Scientist: The target is a Lentzea protein of the SMI1/KNR4 family (SUKH-1), or possibly one domain of it. Its site is a patch of strands and loops mixing acidic and aromatic side chains.

The target sequence is MNWSGVAAWVREHAPALHAAFLPPSGIEIGGVPPDLAAWWREFDGVDRAVLGDESPLLPLSWHPLDVVSALRRRTRADRLPIAADCFDDADLLFVDLHDGSVVTEETGREWDRVTAMLDHVLRMFERNDDPVYRLLRYEDGHINWDTRPTLTRGSHAVQ

Our starting design, a 65-residue minibinder, is PIYERVIELMREGKKEEYEGLAPYIEEEDAYIILELIKESDFSGLQKRIYRSFVISVIFDIRERR

This is the structural model for those sequences.
């Protein structure tokens, strides 16, 4: 798991986001995929009171939830919420407990696993060369995510 | 108003066109666009994409000051 690389980058380059990182809760949750369990042993989400709607760690607008909030928001036995949209707190990102995939209700599978999600974030932090997403860094220590244009040579994509 | 034009282009899915308006969006307009997105019937994914753009405009304005 590449959480230590993600956290180190955030500490160095996005201190406003780092200031909101919460330490591990010490709460152990049975029946979760090993990579999610390992992540929660390192990190307990972000303090929304500190960040408000800014600096989502996960593209595009996901604030990771603390373990207590995740458990409180769980409504189905087959999945566990792991993040909330920073603008619509009821919009959740889940881990499917059967296969470990990271999913939303609207779009389905976003990443194959938590480790794949964190590896993707780290690559973006190091290279910012993803064909879909781009990372924006600001002088006040915040970050944002945006999408890259979908246009090809000389034309707008048909919508 | 520019915020109406931006929202219209977002409804039409014309990403290059609404992004091309970024230099003309003032900070006050950007906050109006955020509110219109919040109150809209856009899907969750659409709202995330459109808000990410508007937030980038706000940060770009702040850094130019």
């Amino acid at each position: 798991m590449n959480w230590s690389g993600v956290a180190a980058w955030v500490r160095e380059h996005a201190p406003a986001l780092h200031a909101a990182f919460l330490p591990p809760s010490g709460i152990e949750i049975g029946g979760v995929p090993p990579d999610l369990a390992a992540w929660w042993r390192e990190f307990d989400g972000v303090d929304r009171a500190v960040l408000g709607d800014e600096s989502p760690l996960l593209p595009l607008s996901w604030h990771p939830l603390d373990v207590v909030s995740a458990l409180r928001r769980r409504t189905r036995a087959d999945r566990l919420p792991i993040a909330a949209d920073c603008f619509d707190d009821a919009d959740l990102l889940f881990v499917d407990l059967h296969d470990g995939s990271v999913v939303t209700e609207e779009t389905g599978r976003e990443w194959d696993r938590v480790t794949a999600m964190l590896d993707h974030v780290l690559r973006m932090f190091e290279r910012n060369d993803d064909p879909v997403y781009r990372l924006l860094r600001y002088e006040d220590g915040h970050i944002n995510w945006d999408t890259r244009p979908t246009l090809t040579r000389g034309s707008h994509a048909v919508q | 108003p520019i915020y109406e034009r931006v929202i219209e282009l977002m409804r039409e899915g014309k990403k290059e066109e609404y992004e091309g308006l970024a230099p003309y969006i003032e900070e006050e307009d950007a906050y109006i666009i955020l509110e219109l997105i919040k109150e809209s019937d856009f899907s969750g994914l659409q709202k995330r994409i459109y808000r990410s753009f508007v937030i980038s405009v706000i940060f770009d304005i702040r850094e130019r000051r």

Colleague: The structures and binding changes are all computed from modelled interfaces, not measured. The binder meets the site mainly through its fourth helix. Each mutant is compared with the reference, the best design so far.

Scientist: Glu16, in the binder's second helix, has no steady target contact. Is glycine in place of Glu16 an upgrade?

Colleague: No, it's predicted to be a sideways move. Glycine makes no steady contact either, so the glutamate seems dispensable.

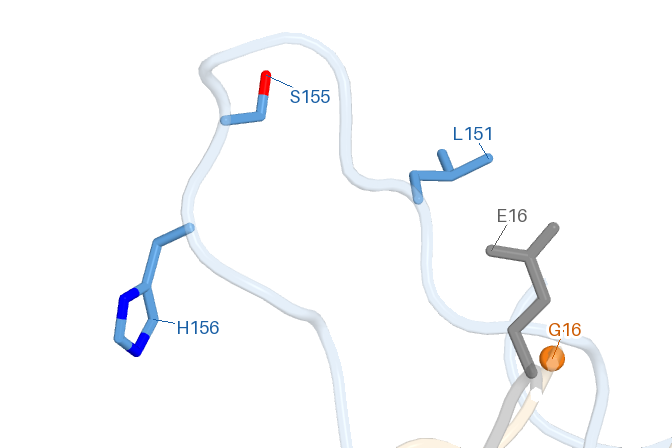
Glycine in place of Glu16 near target Leu151, Ser155 and His156, with the old side chain gray, the new residue orange and target residues blue. The close-ups each come from a single predicted structure, whose polar contacts are dashed; only those that persist from model to model count as bonds in the text.

Scientist: Is binding impaired by glutamine in place of Glu16?

Colleague: No, predicted binding is preserved, and the reference stands. Glutamine only grazes the target's Arg153, Gly154 and Ser155, probably too lightly to matter.

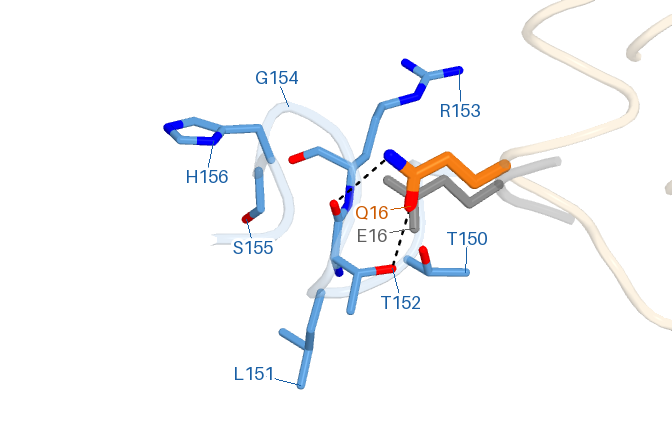
Glutamine in place of Glu16, with the target stretch from Thr150 to His156.

Scientist: In the binder's loops, Gly13 has no steady contact, while Ser43 hydrogen-bonds to the target's Glu106. Are threonine in place of Gly13 and tyrosine in place of Ser43 tolerated together?

Colleague: No, much of the predicted affinity is lost, and the model cannot place the mutant confidently. Tyrosine may be too large to reproduce serine's hydrogen bond, or threonine may strain a loop suited to glycine. Either could be responsible.

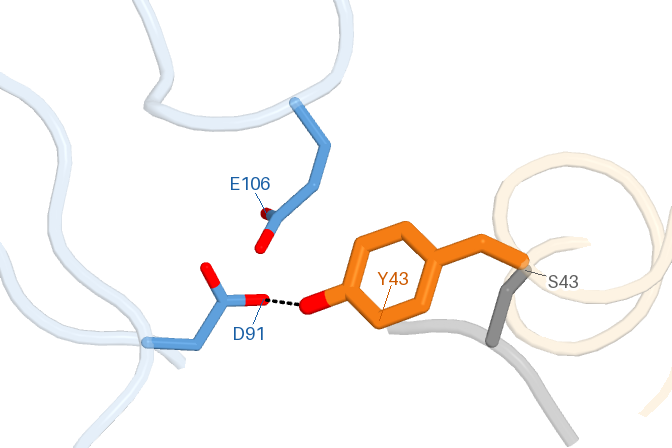
Tyrosine in place of Ser43, with target Asp91 and Glu106.

Scientist: Ile55, in the fourth helix, rests against the target's Phe87 and Asn144. Suppose we had asparagine in place of Ile55, plus histidine in place of Glu16. Would this be a poorer binder?

Colleague: Yes, a poorer one by prediction, with no reliable pose. A polar amide would plausibly suit the phenylalanine ring less well than isoleucine does, but the histidine may share the blame.

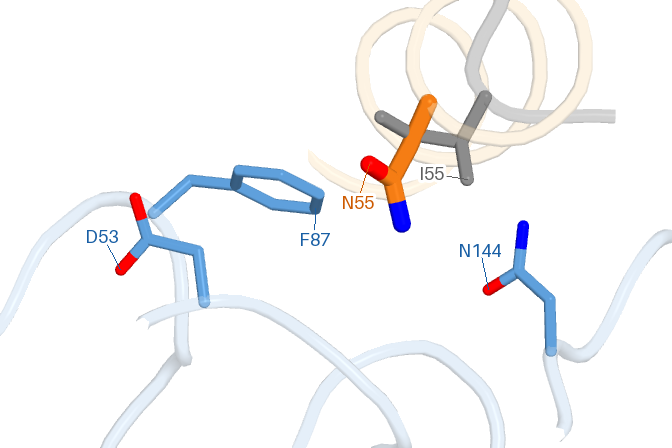
Asparagine in place of Ile55, with target Asp53, Phe87 and Asn144.

Scientist: Arg48, on that same helix, lies against the target's Leu60, Ser61 and Trp62 and forms a salt bridge with Asp91. Tell me if glutamine in place of Arg48 compromises binding.

Colleague: Yes, predicted binding is compromised, and the pose becomes uncertain. Glutamine is shorter and neutral, so it probably sacrifices both the salt bridge and some packing.

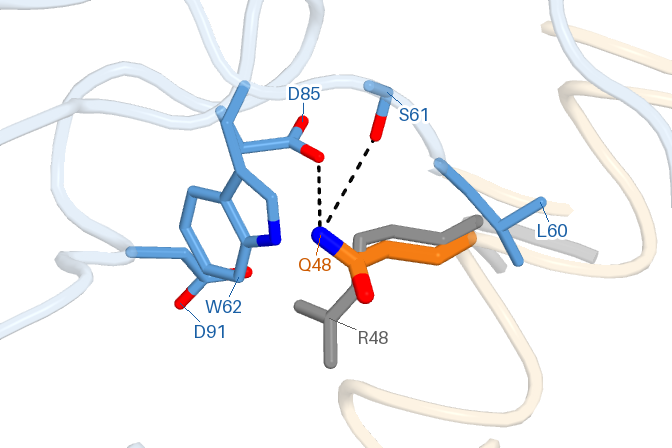
Glutamine in place of Arg48, with target Leu60, Trp62, Asp85 and Asp91.

Scientist: Further along, the binder's Phe59 sits against the target's Glu54, Tyr138 and His142. Is valine in place of Phe59 an upgrade?

Colleague: No, it's a predicted downgrade, without a trustworthy pose. Valine likely lacks the reach and flat face to meet those rings, and its branching is less comfortable in a helix.

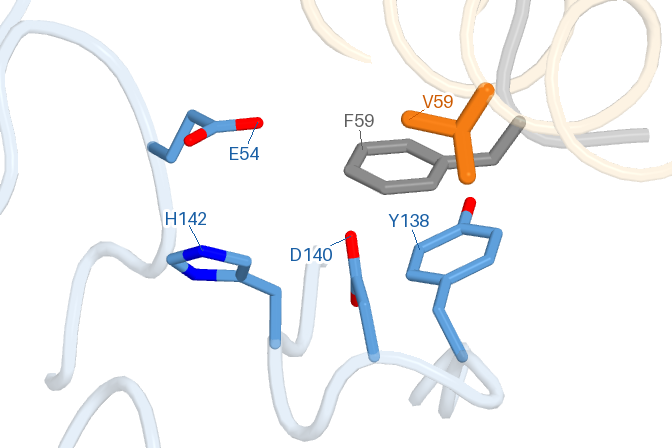
Valine in place of Phe59, with target Glu54, Tyr138 and His142.

Scientist: Back at the binder position with no steady contact, is binding impaired by leucine in place of Glu16?

Colleague: Yes, it's impaired in the model, and the placement is unsure. The contacts don't explain why, given that glycine and glutamine are tolerated. It does caution against blaming the earlier histidine and asparagine result on position 55 alone.

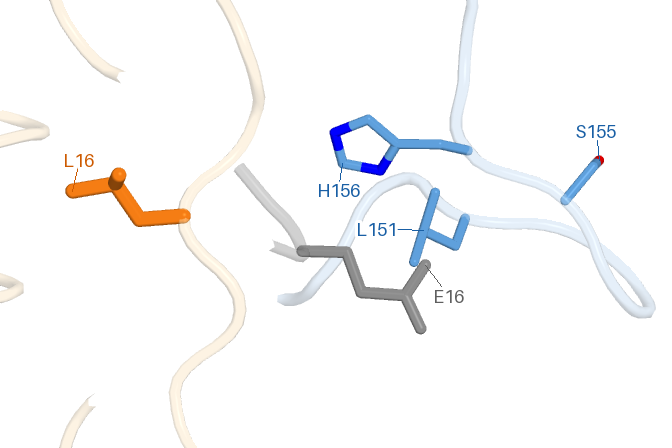
Leucine in place of Glu16, laid onto the earlier design's pose, near target Leu151, Ser155 and His156.

Scientist: The binder's Ile49 leans on the target's Thr147, next to Arg48 and its salt bridge. Is phenylalanine in place of Ile49 tolerated alongside glutamine in place of Arg48?

Colleague: No, predicted affinity falls sharply, and no dependable pose emerges. The drop is larger than with glutamine alone, suggesting that the ring adds a penalty, perhaps through crowding.

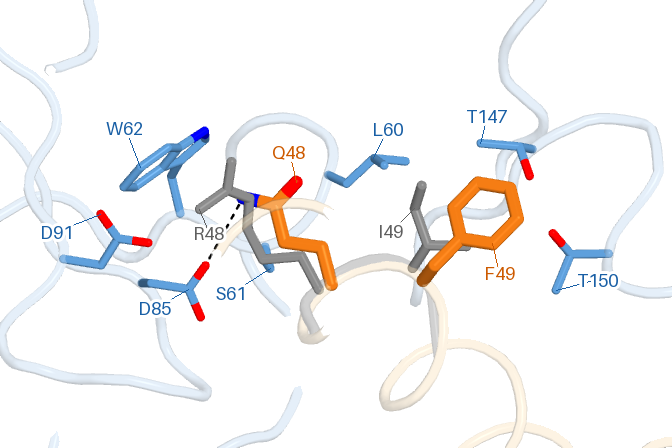
Glutamine in place of Arg48 and phenylalanine in place of Ile49, with target Leu60, Trp62, Asp91 and Thr147.

Scientist: Suppose we had histidine in place of Phe59, the ring beside the target's Glu54, Tyr138 and His142. Would this be a poorer binder?

Colleague: No, a better one is predicted, and it becomes the reference. His59 keeps the contact with Tyr138, although the others fade and the binder's Arg62 loses its salt bridge to Glu54. The contacts don't account for the gain. Possibly histidine retains the flat ring that valine lacks while suiting the acidic surroundings better than phenylalanine.

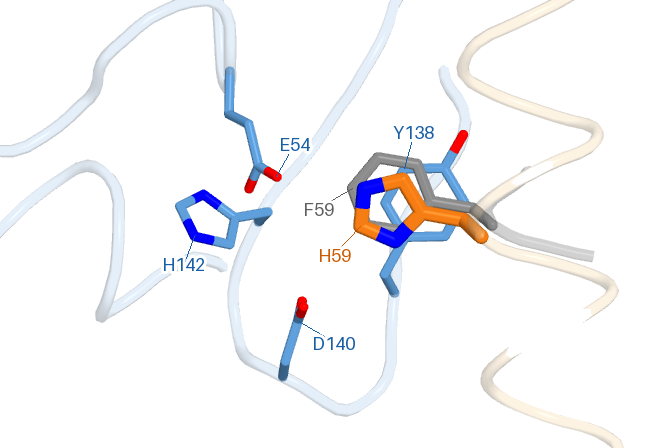
Histidine in place of Phe59, with target Glu54, Tyr138, Asp140 and His142.

Scientist: Leu45, early in the binder's fourth helix, makes a backbone hydrogen bond to the target's Glu106 and touches Thr107. Tell me if valine in place of Leu45 compromises binding.

Colleague: No, predicted binding is intact, though no better, so leucine stays. Valine keeps the backbone bond and nestles against Glu106 instead of Thr107, apparently an even trade.

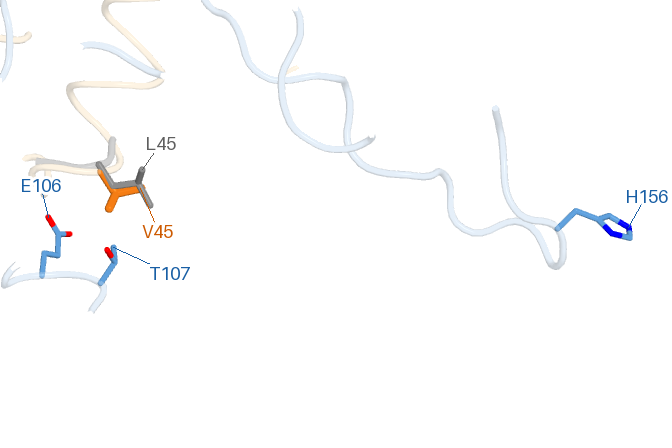
Valine in place of Leu45, with target Glu106 and Thr107.

Scientist: Is phenylalanine in place of Leu45 an upgrade?

Colleague: No, the model makes it a downgrade. Both the backbone bond to Glu106 and the contact with Thr107 remain, so the contacts give no explanation. The larger ring may fit less comfortably than leucine or valine.

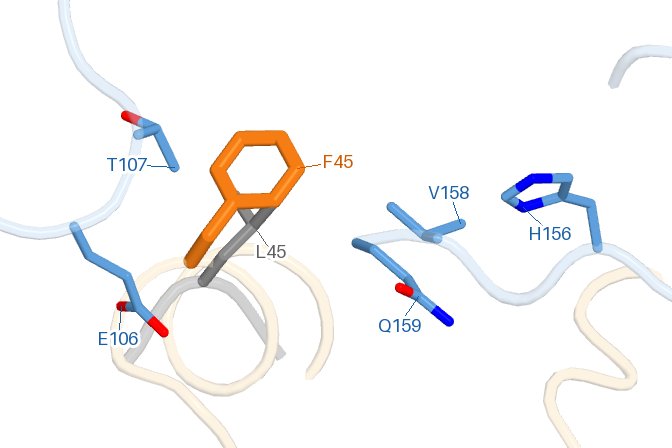
Phenylalanine in place of Leu45, with target Glu106, Thr107 and His156.

Scientist: Glu17, in the binder's second helix, has no steady contact. Arg48 now touches the target's Asp85 as well as its earlier partners. Is binding impaired by arginine in place of Glu17 with lysine in place of Arg48?

Colleague: Not at all; predicted binding is enhanced, and both edits enter the reference. Lys48 forms salt bridges with Asp85 and Asp91 and lies against Leu60 and Trp62, while the binder's Ile55 picks up contact with Asn144. Arg17 makes no steady contact, though reversing that charge might favor an acidic site from a distance. This mutant cannot separate their contributions.

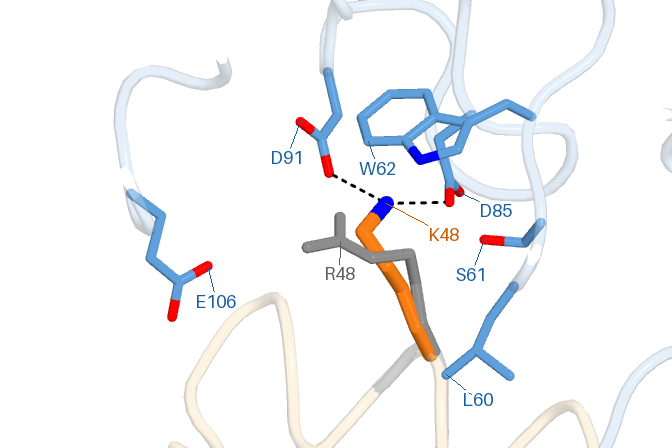
Lysine in place of Arg48, with target Leu60, Trp62, Asp85 and Asp91.

Scientist: Pro1, at the binder's tip, makes no steady contact. Is methionine in place of Pro1 tolerated?

Colleague: Yes, with predicted affinity about unchanged, so the reference stays. Methionine also sits clear of the target. The binder's Leu45 gains contact with Thr107, to no evident benefit.

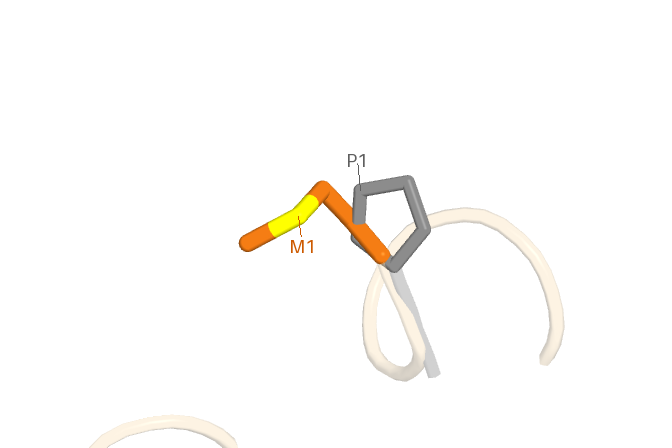
Methionine in place of Pro1, with no target residue close enough to draw.

Scientist: The binder's Ile49 touches the target's Thr147. A helical turn away, Ser52 hydrogen-bonds to Asn144 and Trp145, both bonds involving backbone atoms. Suppose we had histidine in place of Ile49 and leucine in place of Ser52. Would this be a poorer binder?

Colleague: Yes, a far poorer one by prediction, with no convincing pose. Serine's bonds imply a close approach to the target strand, which leucine could obstruct. Histidine could also spoil the packing at position 49, so neither edit is singled out.

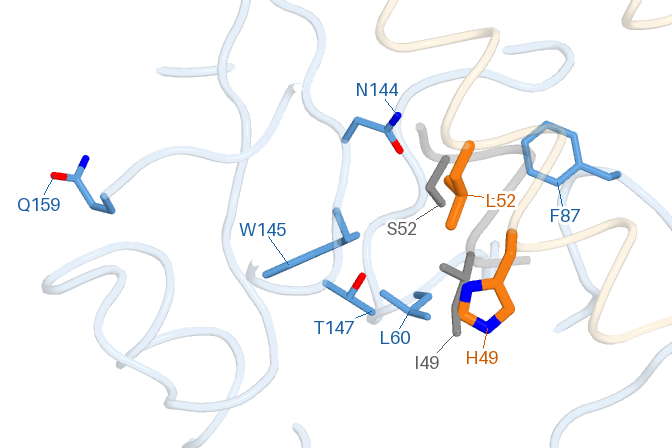
Histidine in place of Ile49 and leucine in place of Ser52, with target Asn144, Trp145 and Thr147.

Scientist: Leu34, in the binder's third helix, has no steady target contact. Tell me if methionine in place of Leu34 compromises binding.

Colleague: It doesn't; it strengthens predicted binding and joins the reference. Met34 reaches the target's Phe87, although the binder's Ser52 loses its bond to the Trp145 backbone. The longer, flexible side chain probably helps by adding nonpolar contact with that ring.

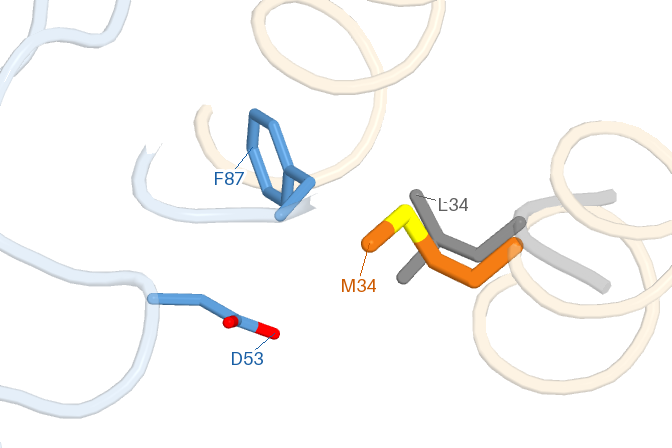
Methionine in place of Leu34, with target Asp53 and Phe87.

Scientist: The binder's Ile55 also meets Phe87, along with Asn144. Is tyrosine in place of Ile55 an upgrade?

Colleague: No, it's computed to be a downgrade. Tyrosine keeps Phe87 but trades Asn144 for Glu54. The compact isoleucine likely fits between its partners better.

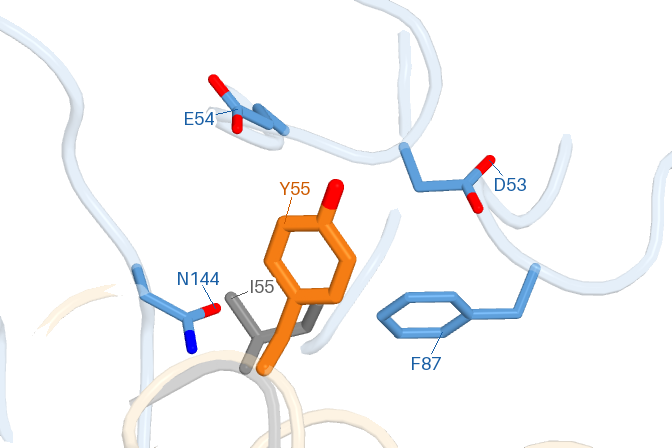
Tyrosine in place of Ile55, with target Glu54, Phe87 and Asn144.

Scientist: Arg62, near the end of the binder's fourth helix, now only brushes the target's Glu54. Is binding impaired by tyrosine in place of Arg62?

Colleague: Yes, severely in the prediction, and the pose is in doubt. So light a contact hardly explains it. Perhaps positive charge matters near this acidic loop even without a steady salt bridge, or the ring is hard to accommodate.

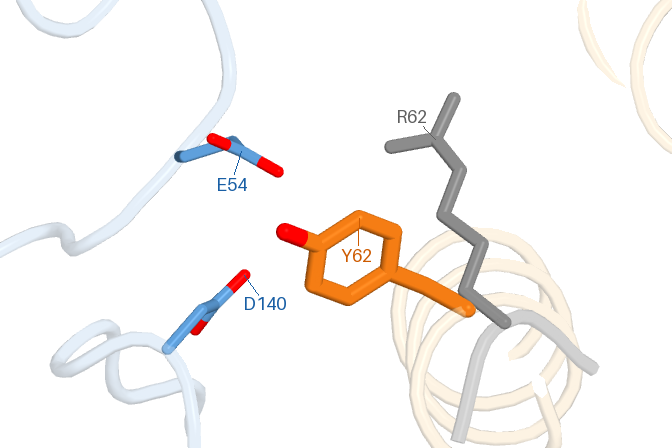
Tyrosine in place of Arg62, laid onto the earlier design's pose, with target Glu54 and Asp140.

Scientist: The binder's Lys48 lies against the target's Trp62 and pairs with Asp85 and Asp91. Is arginine in place of Lys48 tolerated?

Colleague: Yes, and predicted affinity even improves, so this becomes the reference. Arginine keeps the Asp91 salt bridge and packs against Ser61, Trp62 and Asp85. Elsewhere on the binder, Glu19 gains a salt bridge to Arg134, Leu45 meets Thr107 and Ile49 meets Leu60, while Lys15 loses its hydrogen bond to Thr147.

Arginine's broad, flat tip probably combines charge and packing better than lysine does. That hints that Arg17 drove the earlier paired gain, although it never appears as a lone edit.

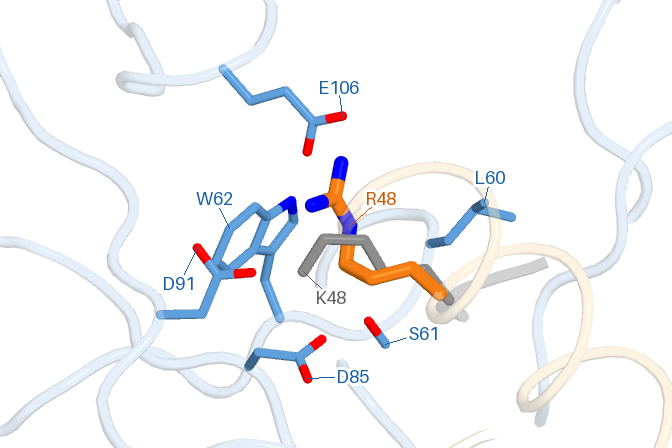
Arginine in place of Lys48, with target Ser61, Trp62, Asp85 and Asp91.

Scientist: Which design is best overall?

Colleague: That last mutant. It carries arginine in place of Glu17, methionine in place of Leu34 and histidine in place of Phe59, with the original Arg48 restored. It is predicted to bind far better than the start, with a confidently modelled interface.

Its sequence is PIYERVIELMREGKKERYEGLAPYIEEEDAYIIMELIKESDFSGLQKRIYRSFVISVIHDIRERR

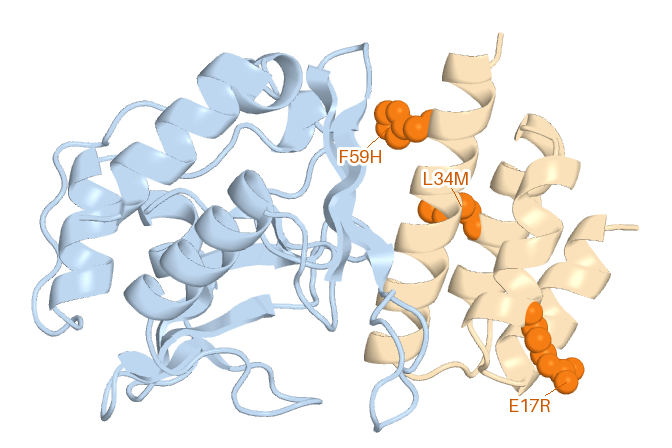
The whole final complex, with the target pale blue, the binder pale orange and side chains that differ from the start as orange spheres.

Scientist: So what does this target want from a binder?

Colleague: The predictions favor a helix that combines positive charge with closely fitted packing. Binder position 48 does best with arginine, reaching the target's Trp62, Asp85 and Asp91. The target's Phe87 is met by the binder's Met34, Arg51 and Ile55, with flexible methionine preferred at 34 and compact isoleucine at 55. Position 59 favors histidine, which in the final model lies against Tyr138 and His142 and hydrogen-bonds to Glu54.

The binder's Ser43 and the backbone of Gly44 and Leu45 hold the target's Glu106, with leucine or valine acceptable at 45. Arg62 is worth keeping. So, more tentatively, are Arg17, the small serines at 43 and 52, and Ile49, whose evidence comes from paired edits.

The predictions disfavor glutamine at 48, valine at 59, leucine at 16 and bulky aromatic rings at 45, 55, 62 and probably 49.